The target is uridylate kinase from Blochmanniella floridana, an enzyme that phosphorylates UMP to UDP. The binding site spans helices and adjoining loops, where a broad hydrophobic surface lies alongside charged and polar side chains.

Target sequence: MEYKINPIYRRIMLKISGEALQGTENFGVDSSILDRMVLEIKELVNIGVQIGMIIGGGNLFRGSRLVQFGMNKVIGDHIGMLATIMNGLVMHNALHRVYVDSSVMSAIPLQGVCDNYNWMRAIDLLSNNKVVIFGAGTGNPFFTTDSAACLRGIEISANAVFKATKVDGVFAHDPIQYPNHNIALYEQLSYQDVLQRELKVMDLTAFALARDHNLPIHIFNINKVGALKRIIMGYREGTVITK

The starting design is a 67-residue minibinder that lays two helices against this site: GAEEAFEAFLDEWRPIVHAFLDANADAWFGRLHRRRRRGDRRIRRLLEAFEDATLRALFRYEERARQ

Modelled complex:
Amino acid sequence: MEYKINPIYRRIMLKISGEALQGTENFGVDSSILDRMVLEIKELVNIGVQIGMIIGGGNLFRGSRLVQFGMNKVIGDHIGMLATIMNGLVMHNALHRVYVDSSVMSAIPLQGVCDNYNWMRAIDLLSNNKVVIFGAGTGNPFFTTDSAACLRGIEISANAVFKATKVDGVFAHDPIQYPNHNIALYEQLSYQDVLQRELKVMDLTAFALARDHNLPIHIFNINKVGALKRIIMGYREGTVITK
Amino acid sequence: GAEEAFEAFLDEWRPIVHAFLDANADAWFGRLHRRRRRGDRRIRRLLEAFEDATLRALFRYEERARQ
Repeated sequence: MEYKINPIYRRIMLKISGEALQGTENFGVDSSILDRMVLEIKELVNIGVQIGMIIGGGNLFRGSRLVQFGMNKVIGDHIGMLATIMNGLVMHNALHRVYVDSSVMSAIPLQGVCDNYNWMRAIDLLSNNKVVIFGAGTGNPFFTTDSAACLRGIEISANAVFKATKVDGVFAHDPIQYPNHNIALYEQLSYQDVLQRELKVMDLTAFALARDHNLPIHIFNINKVGALKRIIMGYREGTVITK
Repeated sequence: GAEEAFEAFLDEWRPIVHAFLDANADAWFGRLHRRRRRGDRRIRRLLEAFEDATLRALFRYEERARQ
């Protein structure tokens, strides 16, 4: 029944939005989603897939608390980066409990909390089948976590970047305009198709980084059990964007 | 100046992070082997407490950085 014996990628960059981790809650981390994700990561590590990860921060620092504390530029610049670090540390602990080695690396220096980002060290860890979790984005608050995922993916020579979302992929039709119709999913698109059709995949900076370096982009639904593994094993699922 | 203010923040934040990770480890272990719903609520409360402590540390950092 299996068409593939080996994974189609040796090294990937996996980006998970913070919101994808919160499930149906308005805040935090859904334990069921986290549990399933770490077990799926373990399966991939066990078959030799090297995984870099970036986790967005949108699930932390509730808006009502931010209003109560007040917001200014200094706090705003740091909250986003610290949130990604905390999600990374939570993921690190979850992976450790299922006996998957991992390391958290920060683009901003956080001595005594986690390691500083180092490109050569990250590659060394990945080559030894340790998961590397990149926090604090690029260290520059003007760039999104999607941009950080593409940049880090290029720097570690990942074969592809995977964006875990709550949707099945990139759709051909606006579901509001075509209610009660089956919405056609694009299984495969070129970078040109995405630009020409103005499809919303990720911010333009992130997309341009991936396009300019011929880094394949996979969009898949985090809530579909086993989706990441099926894609890694060469089955068609979600959307892939290539040259 | 701003570098000294950030170091003071990090000195304050470091033990907050470690306390959270230790308590989260205990809650997570119980969730895997005992009651999922009780563990989920404990993890959520730990995240809320961590959020509040981090925001307080950031506000103190901002005050120091302005001086």

All structures and binding outcomes here come from computational predictions of the complex, not from measurements. Each mutant is made from, and compared with, the best design so far, called the parent.

What happens when binder Phe50, in helix 2, is swapped to Trp?

Result: The swap is predicted to impair binding severely. Phe50 rests against target Met86. The larger indole also reaches target Phe27, Leu60, Ile79, Leu82 and Ala83 and hydrogen-bonds to the Leu60 backbone. However, the binder adopts a different pose, which may cost more than these contacts repay.

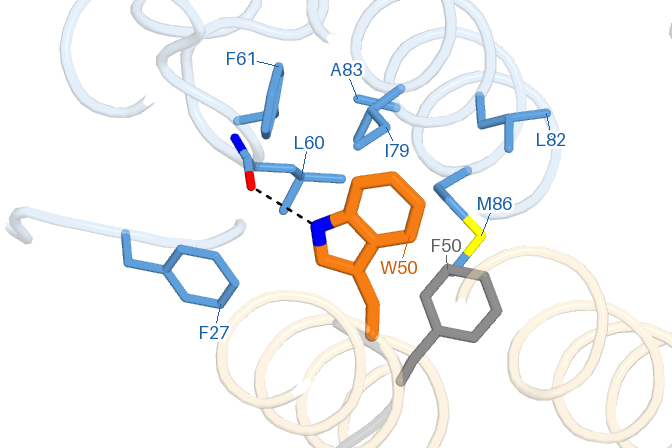
Phe50 to Trp, with the old side chain gray, the new one orange, and target residues including Leu60, Ile79 and Met86 blue. Only one of the repeated predictions is pictured each time, with dashes for its possible hydrogen bonds; only those that persist from model to model count as bonds in the text.

How does swapping Trp13 to Phe, in helix 1, affect the binder?

Result: This mutant is a poorer predicted binder. The smaller ring keeps target Leu82 and Leu110 but loses Val113. Binder Val17 picks up target Met86 and Val113, while binder Arg31 loses its salt bridge to target Asp35, so the cost may lie partly away from the swap.

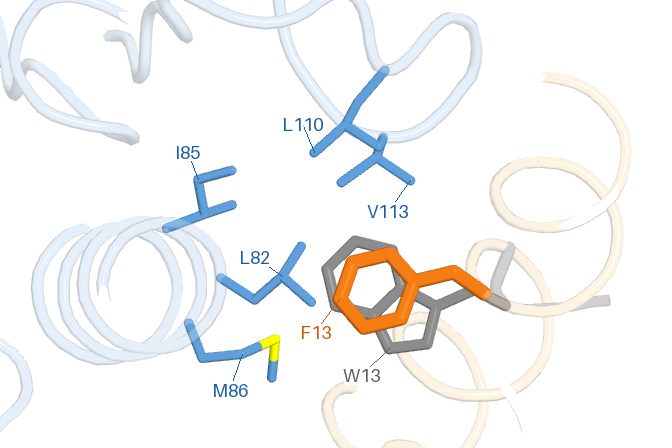
Trp13 to Phe, with target Leu82, Leu110 and Val113.

What follows from combining Trp28 to Gln, Phe50 to Met and Leu55 to Met?

Result: Together they are predicted to diminish binding greatly. In the parent, Trp28 lies against target Leu34, Asp35 and Arg97, Phe50 against Met86, and Leu55 against a patch including Phe61, Leu66 and Phe69. The mutant cannot be placed reliably. Flexible replacements may supply too little shaped surface, though no single swap can be blamed.

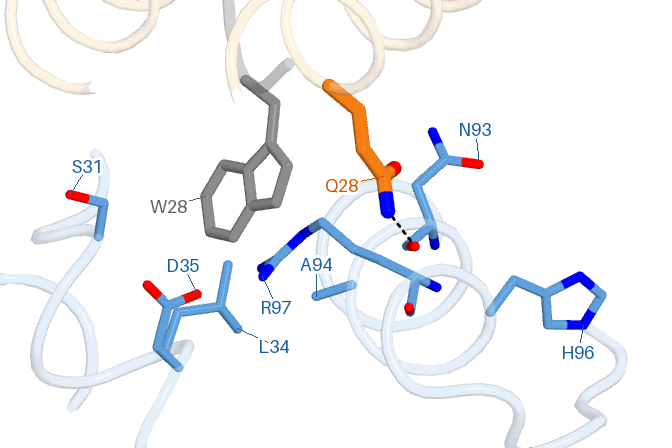
Trp28 to Gln, with target Leu34, Asp35 and Arg97.

How does a mutant with Trp13 to Ile, Trp28 to His and Thr54 to Met fare?

Result: It is a far poorer predicted binder, with no dependable docking arrangement. Both tryptophans, which pack against the target from helix 1, become smaller, while Thr54, beside target Phe61, becomes longer. Lost packing and crowding are both plausible causes.

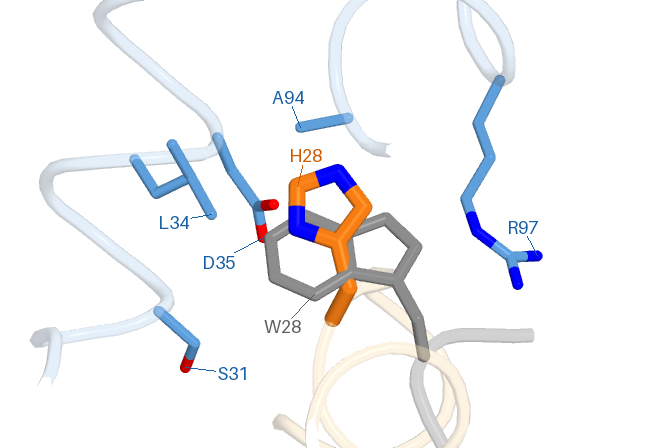
Trp28 to His, near target Asp35 and Arg97.

What is the effect of Leu10 to Tyr, Glu51 to Tyr and Phe59 to Thr?

Result: The set is predicted to impair binding severely, and the binder's position becomes uncertain. In the parent, Leu10 touches target Leu110, and Phe59 grazes Phe69 and Ile75. Binder Glu51 forms a salt bridge with target Arg62 and hydrogen-bonds to the Phe61 and Arg62 backbone, a role that a bulky, neutral tyrosine probably cannot fill.

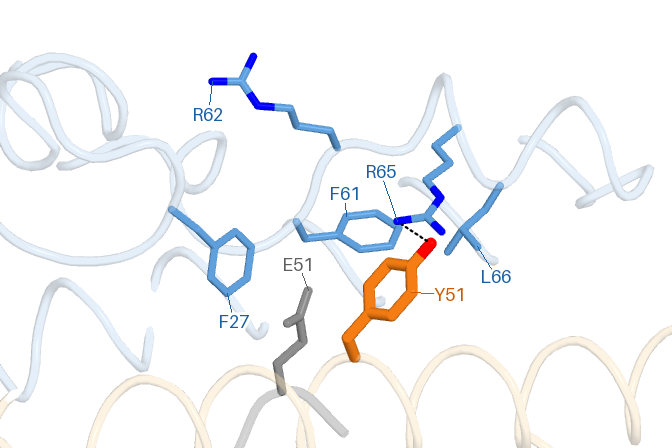
Glu51 to Tyr, with target Phe61, Arg62 and Arg65.

What if Arg14 to Tyr and Ala25 to Tyr accompany Glu51 to Asn?

Result: This is a much poorer predicted binder, for which no trustworthy complex emerges. Asn lacks the charge and reach of Glu51, and Tyr14 replaces an arginine that hydrogen-bonds to the backbone of target Gln111. Tyr25 adds bulk near target Arg97. Any of these could contribute.

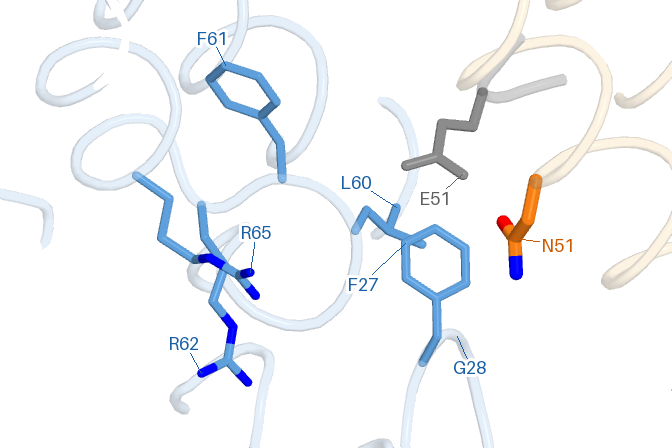
Glu51 to Asn, with target Phe27, Phe61 and Arg62.

How do Trp13 to Phe, Arg14 to Gln and Asn24 to Tyr, all in helix 1, compare with the parent?

Result: They are predicted to diminish binding. Phe13 loses target Leu110, Gln14 bonds to the backbone of target Gly112 instead of Gln111, and Tyr24 gains target Val90. The salt bridge from binder Arg31 to target Asp35 also disappears, and the new packing apparently does not offset the losses.

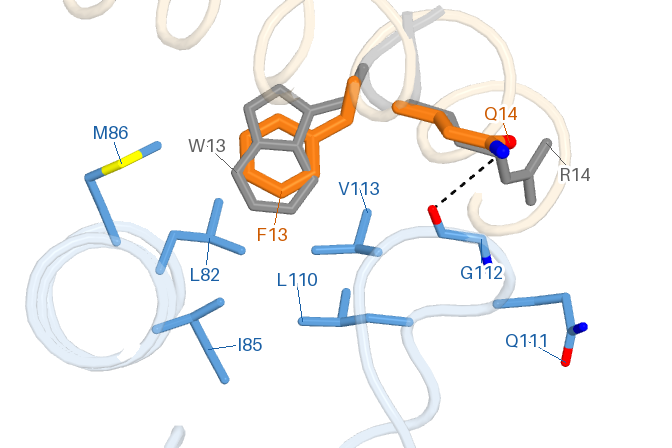
Trp13 to Phe and Arg14 to Gln, with target Leu82, Gln111, Gly112 and Val113.

What does swapping Phe59 to Ala, in helix 2, do?

Result: It is predicted to impair binding greatly. Phe59 only brushes target Phe69 and Ile75, yet without its ring the binder shifts. Binder Leu10 loses target Leu110, and binder Arg14 and His18 lose contacts with target Gly112. The shift probably matters more than the small local loss.

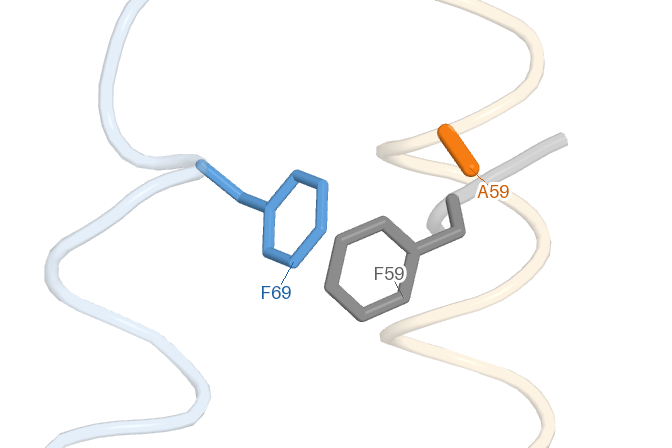
Phe59 to Ala beside target Phe69, with the old binder laid onto the new pose.

How does the binder respond to Trp28 to Tyr alone?

Result: The mutant is a far poorer predicted binder and has no reliable placement. This parent may depend on the broad indole lying against target Leu34, Asp35 and Arg97 to settle its orientation.

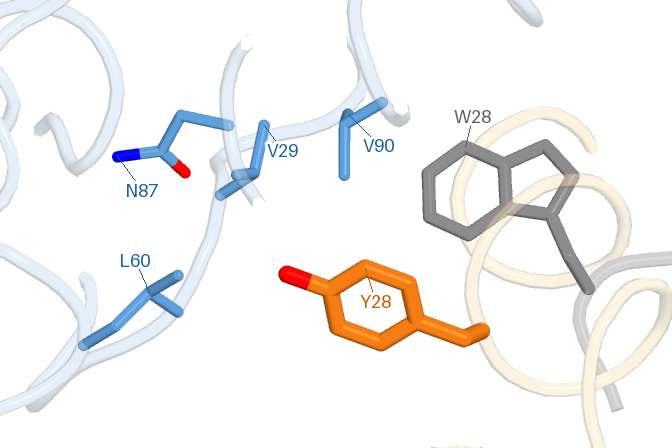
Trp28 to Tyr with target Val29, Leu60, Asn87 and Val90, the old binder superimposed on the new pose.

What comes of swapping binder Ala25, in helix 1, to Glu?

Result: The swap is predicted to improve binding. Alanine scarcely reaches target Arg97, whereas glutamate forms a salt bridge with it and hydrogen-bonds to target Asn93. A longer, negatively charged side chain seems well suited to this polar patch. The mutant becomes the parent.

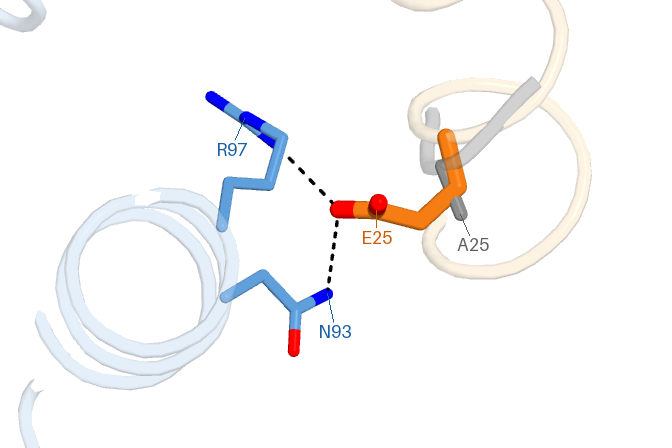
Ala25 to Glu, with target Asn93 and Arg97.

On this parent, what do Trp13 to Phe, Trp28 to Tyr and Glu62 to Gln do?

Result: They are predicted to diminish binding sharply. Phe13 loses target Val113, and Tyr28 lacks the hydrogen bond that Trp28 now makes to target Asp35. Gln62 gains hydrogen bonds to target Gly70 and Asn72, but looser packing along helix 1, including at binder Leu10, may outweigh them.

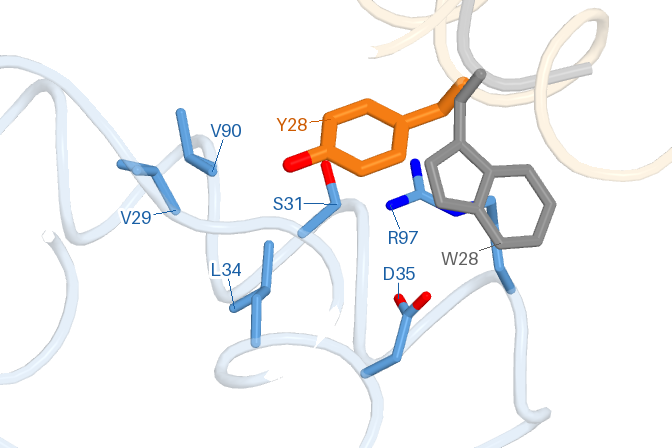
Trp28 to Tyr, with target Leu34, Asp35 and Arg97.

What is the outcome of Phe6 to Trp, Leu47 to Glu and Phe50 to Trp?

Result: The combination is predicted to boost binding, and all three swaps pass into the parent. Where Phe6 made only glancing contact, Trp6 meets target His78 and Ile108 and hydrogen-bonds to the Pro109 backbone. Trp50 extends beyond target Met86 to Leu60, Ile79 and Ala83, bonding to the Leu60 backbone. Glu47 gives up most of leucine's contact with target Phe27 and Gly28.

Each indole offers both a large nonpolar face and a hydrogen-bond donor, which may explain the gain, although no swap can be credited separately. Since Trp50 alone fared badly in the starting design, its value appears to depend on the surrounding sequence.

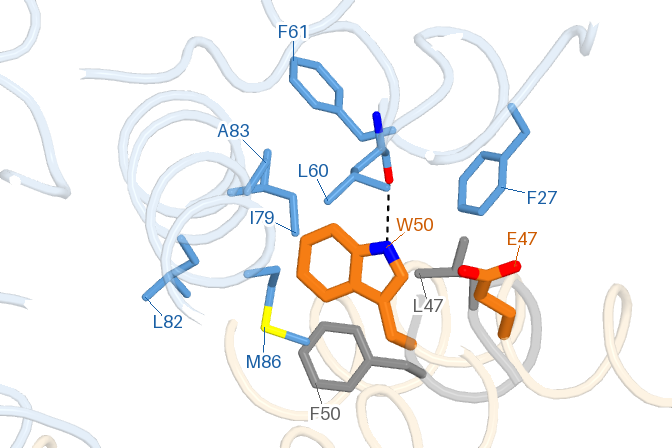
Phe50 to Trp and Leu47 to Glu, with target Phe27, Leu60, Ile79 and Met86.

What happens with Leu10 to Thr, in helix 1?

Result: Predicted binding is essentially unchanged, and the parent keeps Leu10. Threonine still touches target Leu110 and adds Gln111. Binder Trp6 also picks up target Leu110, perhaps compensating for the smaller side chain.

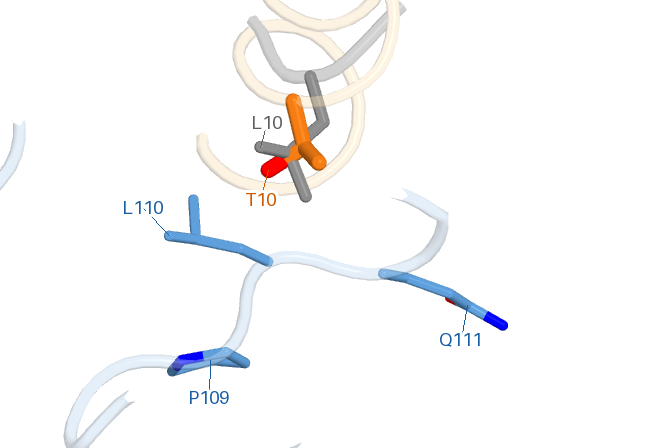
Leu10 to Thr, with target Pro109, Leu110 and Gln111.

How does Trp28 to Tyr fare alone in the present parent?

Result: The mutant is about as good a predicted binder, and Trp28 stays. Tyrosine loses the hydrogen bond to target Asp35 but lies against both Asp35 and Arg97. The swaps acquired since the start may make the pose less reliant on this indole.

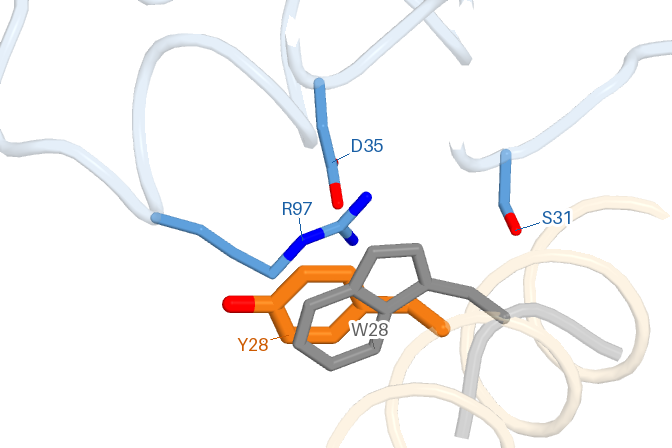
Trp28 to Tyr, with target Ser31, Asp35 and Arg97.

What about Trp28 to Asp, Trp50 to Met and Asp52 to Gln together?

Result: They are predicted to impair binding severely. Asp28 forms a salt bridge with target Arg97 but loses the bond to Asp35. Met50 touches target Phe61 and Met86, giving up Leu60, Ile79 and Ala83, and neutral Gln52 loses the salt bridge to target Arg65. The new charge pair seems a poor exchange for these combined losses.

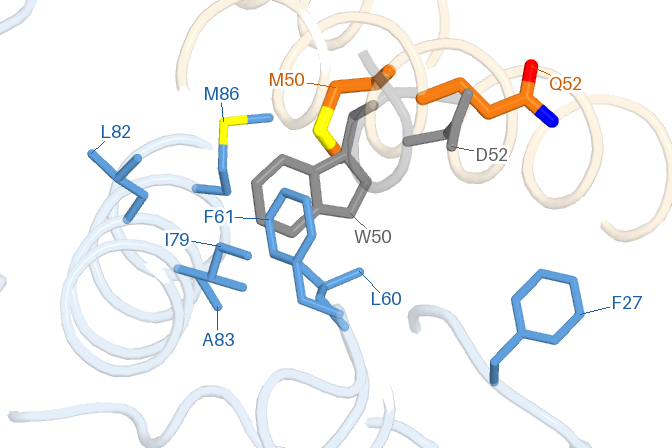
Trp50 to Met and Asp52 to Gln, with target Leu60, Phe61 and Met86.

What does Phe59 to Ala do in this parent?

Result: It is predicted to leave binding about the same and is not carried forward. Ala59 keeps target Phe69 but loses Ile75, which binder Leu55 now contacts. Unlike the starting design, this parent may be anchored well enough elsewhere to spare the ring.

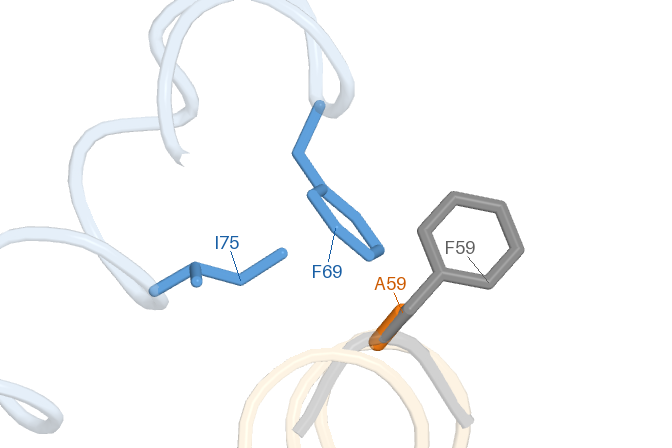
Phe59 to Ala, with target Phe69 and Ile75.

How does this parent respond to Trp13 to Phe?

Result: The swap is predicted to improve binding slightly, and the mutant becomes the parent. Phe13 keeps target Leu82, Met86 and Val113 while losing Ile85 and Leu110. Binder Val17 gains target Val113, and binder Trp50 gains target Leu82. The smaller ring may let Trp50 settle in, an option absent from the earlier Phe13 mutants.

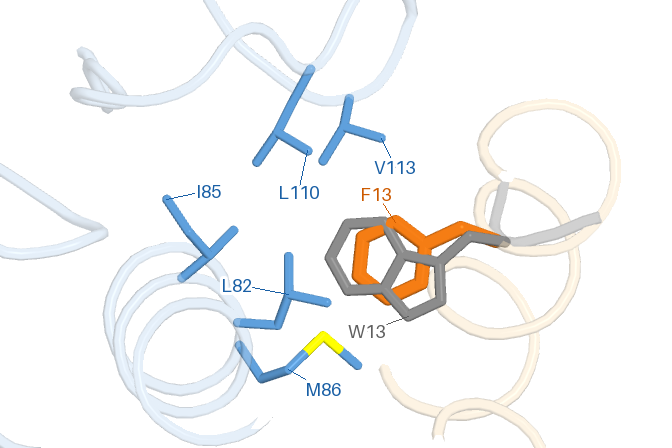
Trp13 to Phe, with target Leu82, Met86 and Val113.

What is the effect of Glu62 to Gln alone, near the end of helix 2?

Result: This mutant is a poorer predicted binder. Glu62 hydrogen-bonds to target Asn72, whereas Gln62 here rests on Ile75, and binder Phe13, Phe20 and Asn24 each lose some packing. Glutamine did reach target Asn72 in an earlier combination, so it may simply hold that contact less dependably.

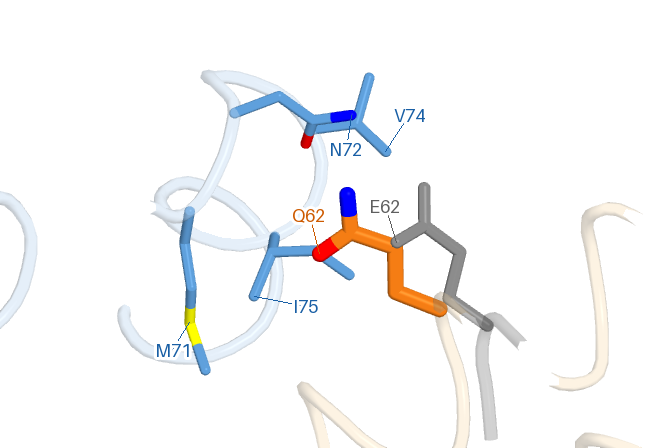
Glu62 to Gln, with target Asn72 and Ile75.

The best design overall carries Phe6 to Trp, Trp13 to Phe, Ala25 to Glu, Leu47 to Glu and Phe50 to Trp, and is a far better predicted binder than the start.

Final sequence: GAEEAWEAFLDEFRPIVHAFLDANEDAWFGRLHRRRRRGDRRIRRLEEAWEDATLRALFRYEERARQ

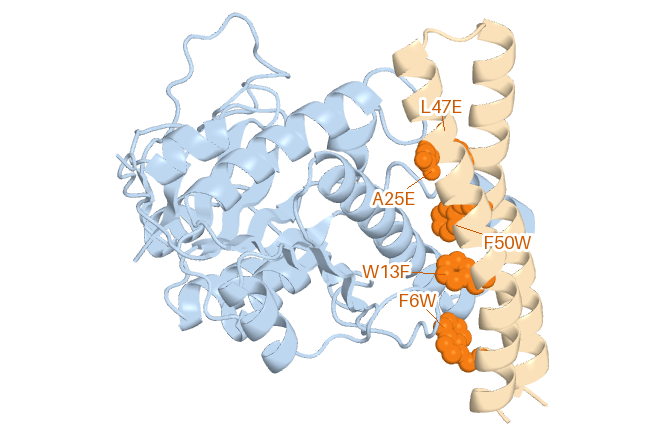
The whole final complex, with the target pale blue, the binder pale orange, and side chains that differ from the start as orange spheres.

For this target, the predictions favor hydrophobic side chains at binder positions 9, 13, 17, 20, 21, 55 and 58, covering the surface around target Ile79, Leu82, Met86, Val90 and Val113. They favor Trp at binder positions 6 and 50, introduced together with Glu47, where each indole combines packing with a hydrogen bond to the target backbone. In that setting, Phe is slightly preferred to Trp at position 13.

Around this core, the predictions favor acidic binder residues: Glu62 by target Asn72, and Glu25 near Asn93 and Arg97, although the Glu25 contacts do not persist in the final model. Binder Glu51 and Asp52, by target Arg62 and Arg65, also look worth keeping, on evidence from combined swaps only. Position 28 appears to suit an aromatic ring, most dependably Trp.

The predictions argue against replacing several interface anchors at once, introducing Trp50 alone into the starting design, or trimming Trp28 or Phe59 before the rest of the interface is reinforced.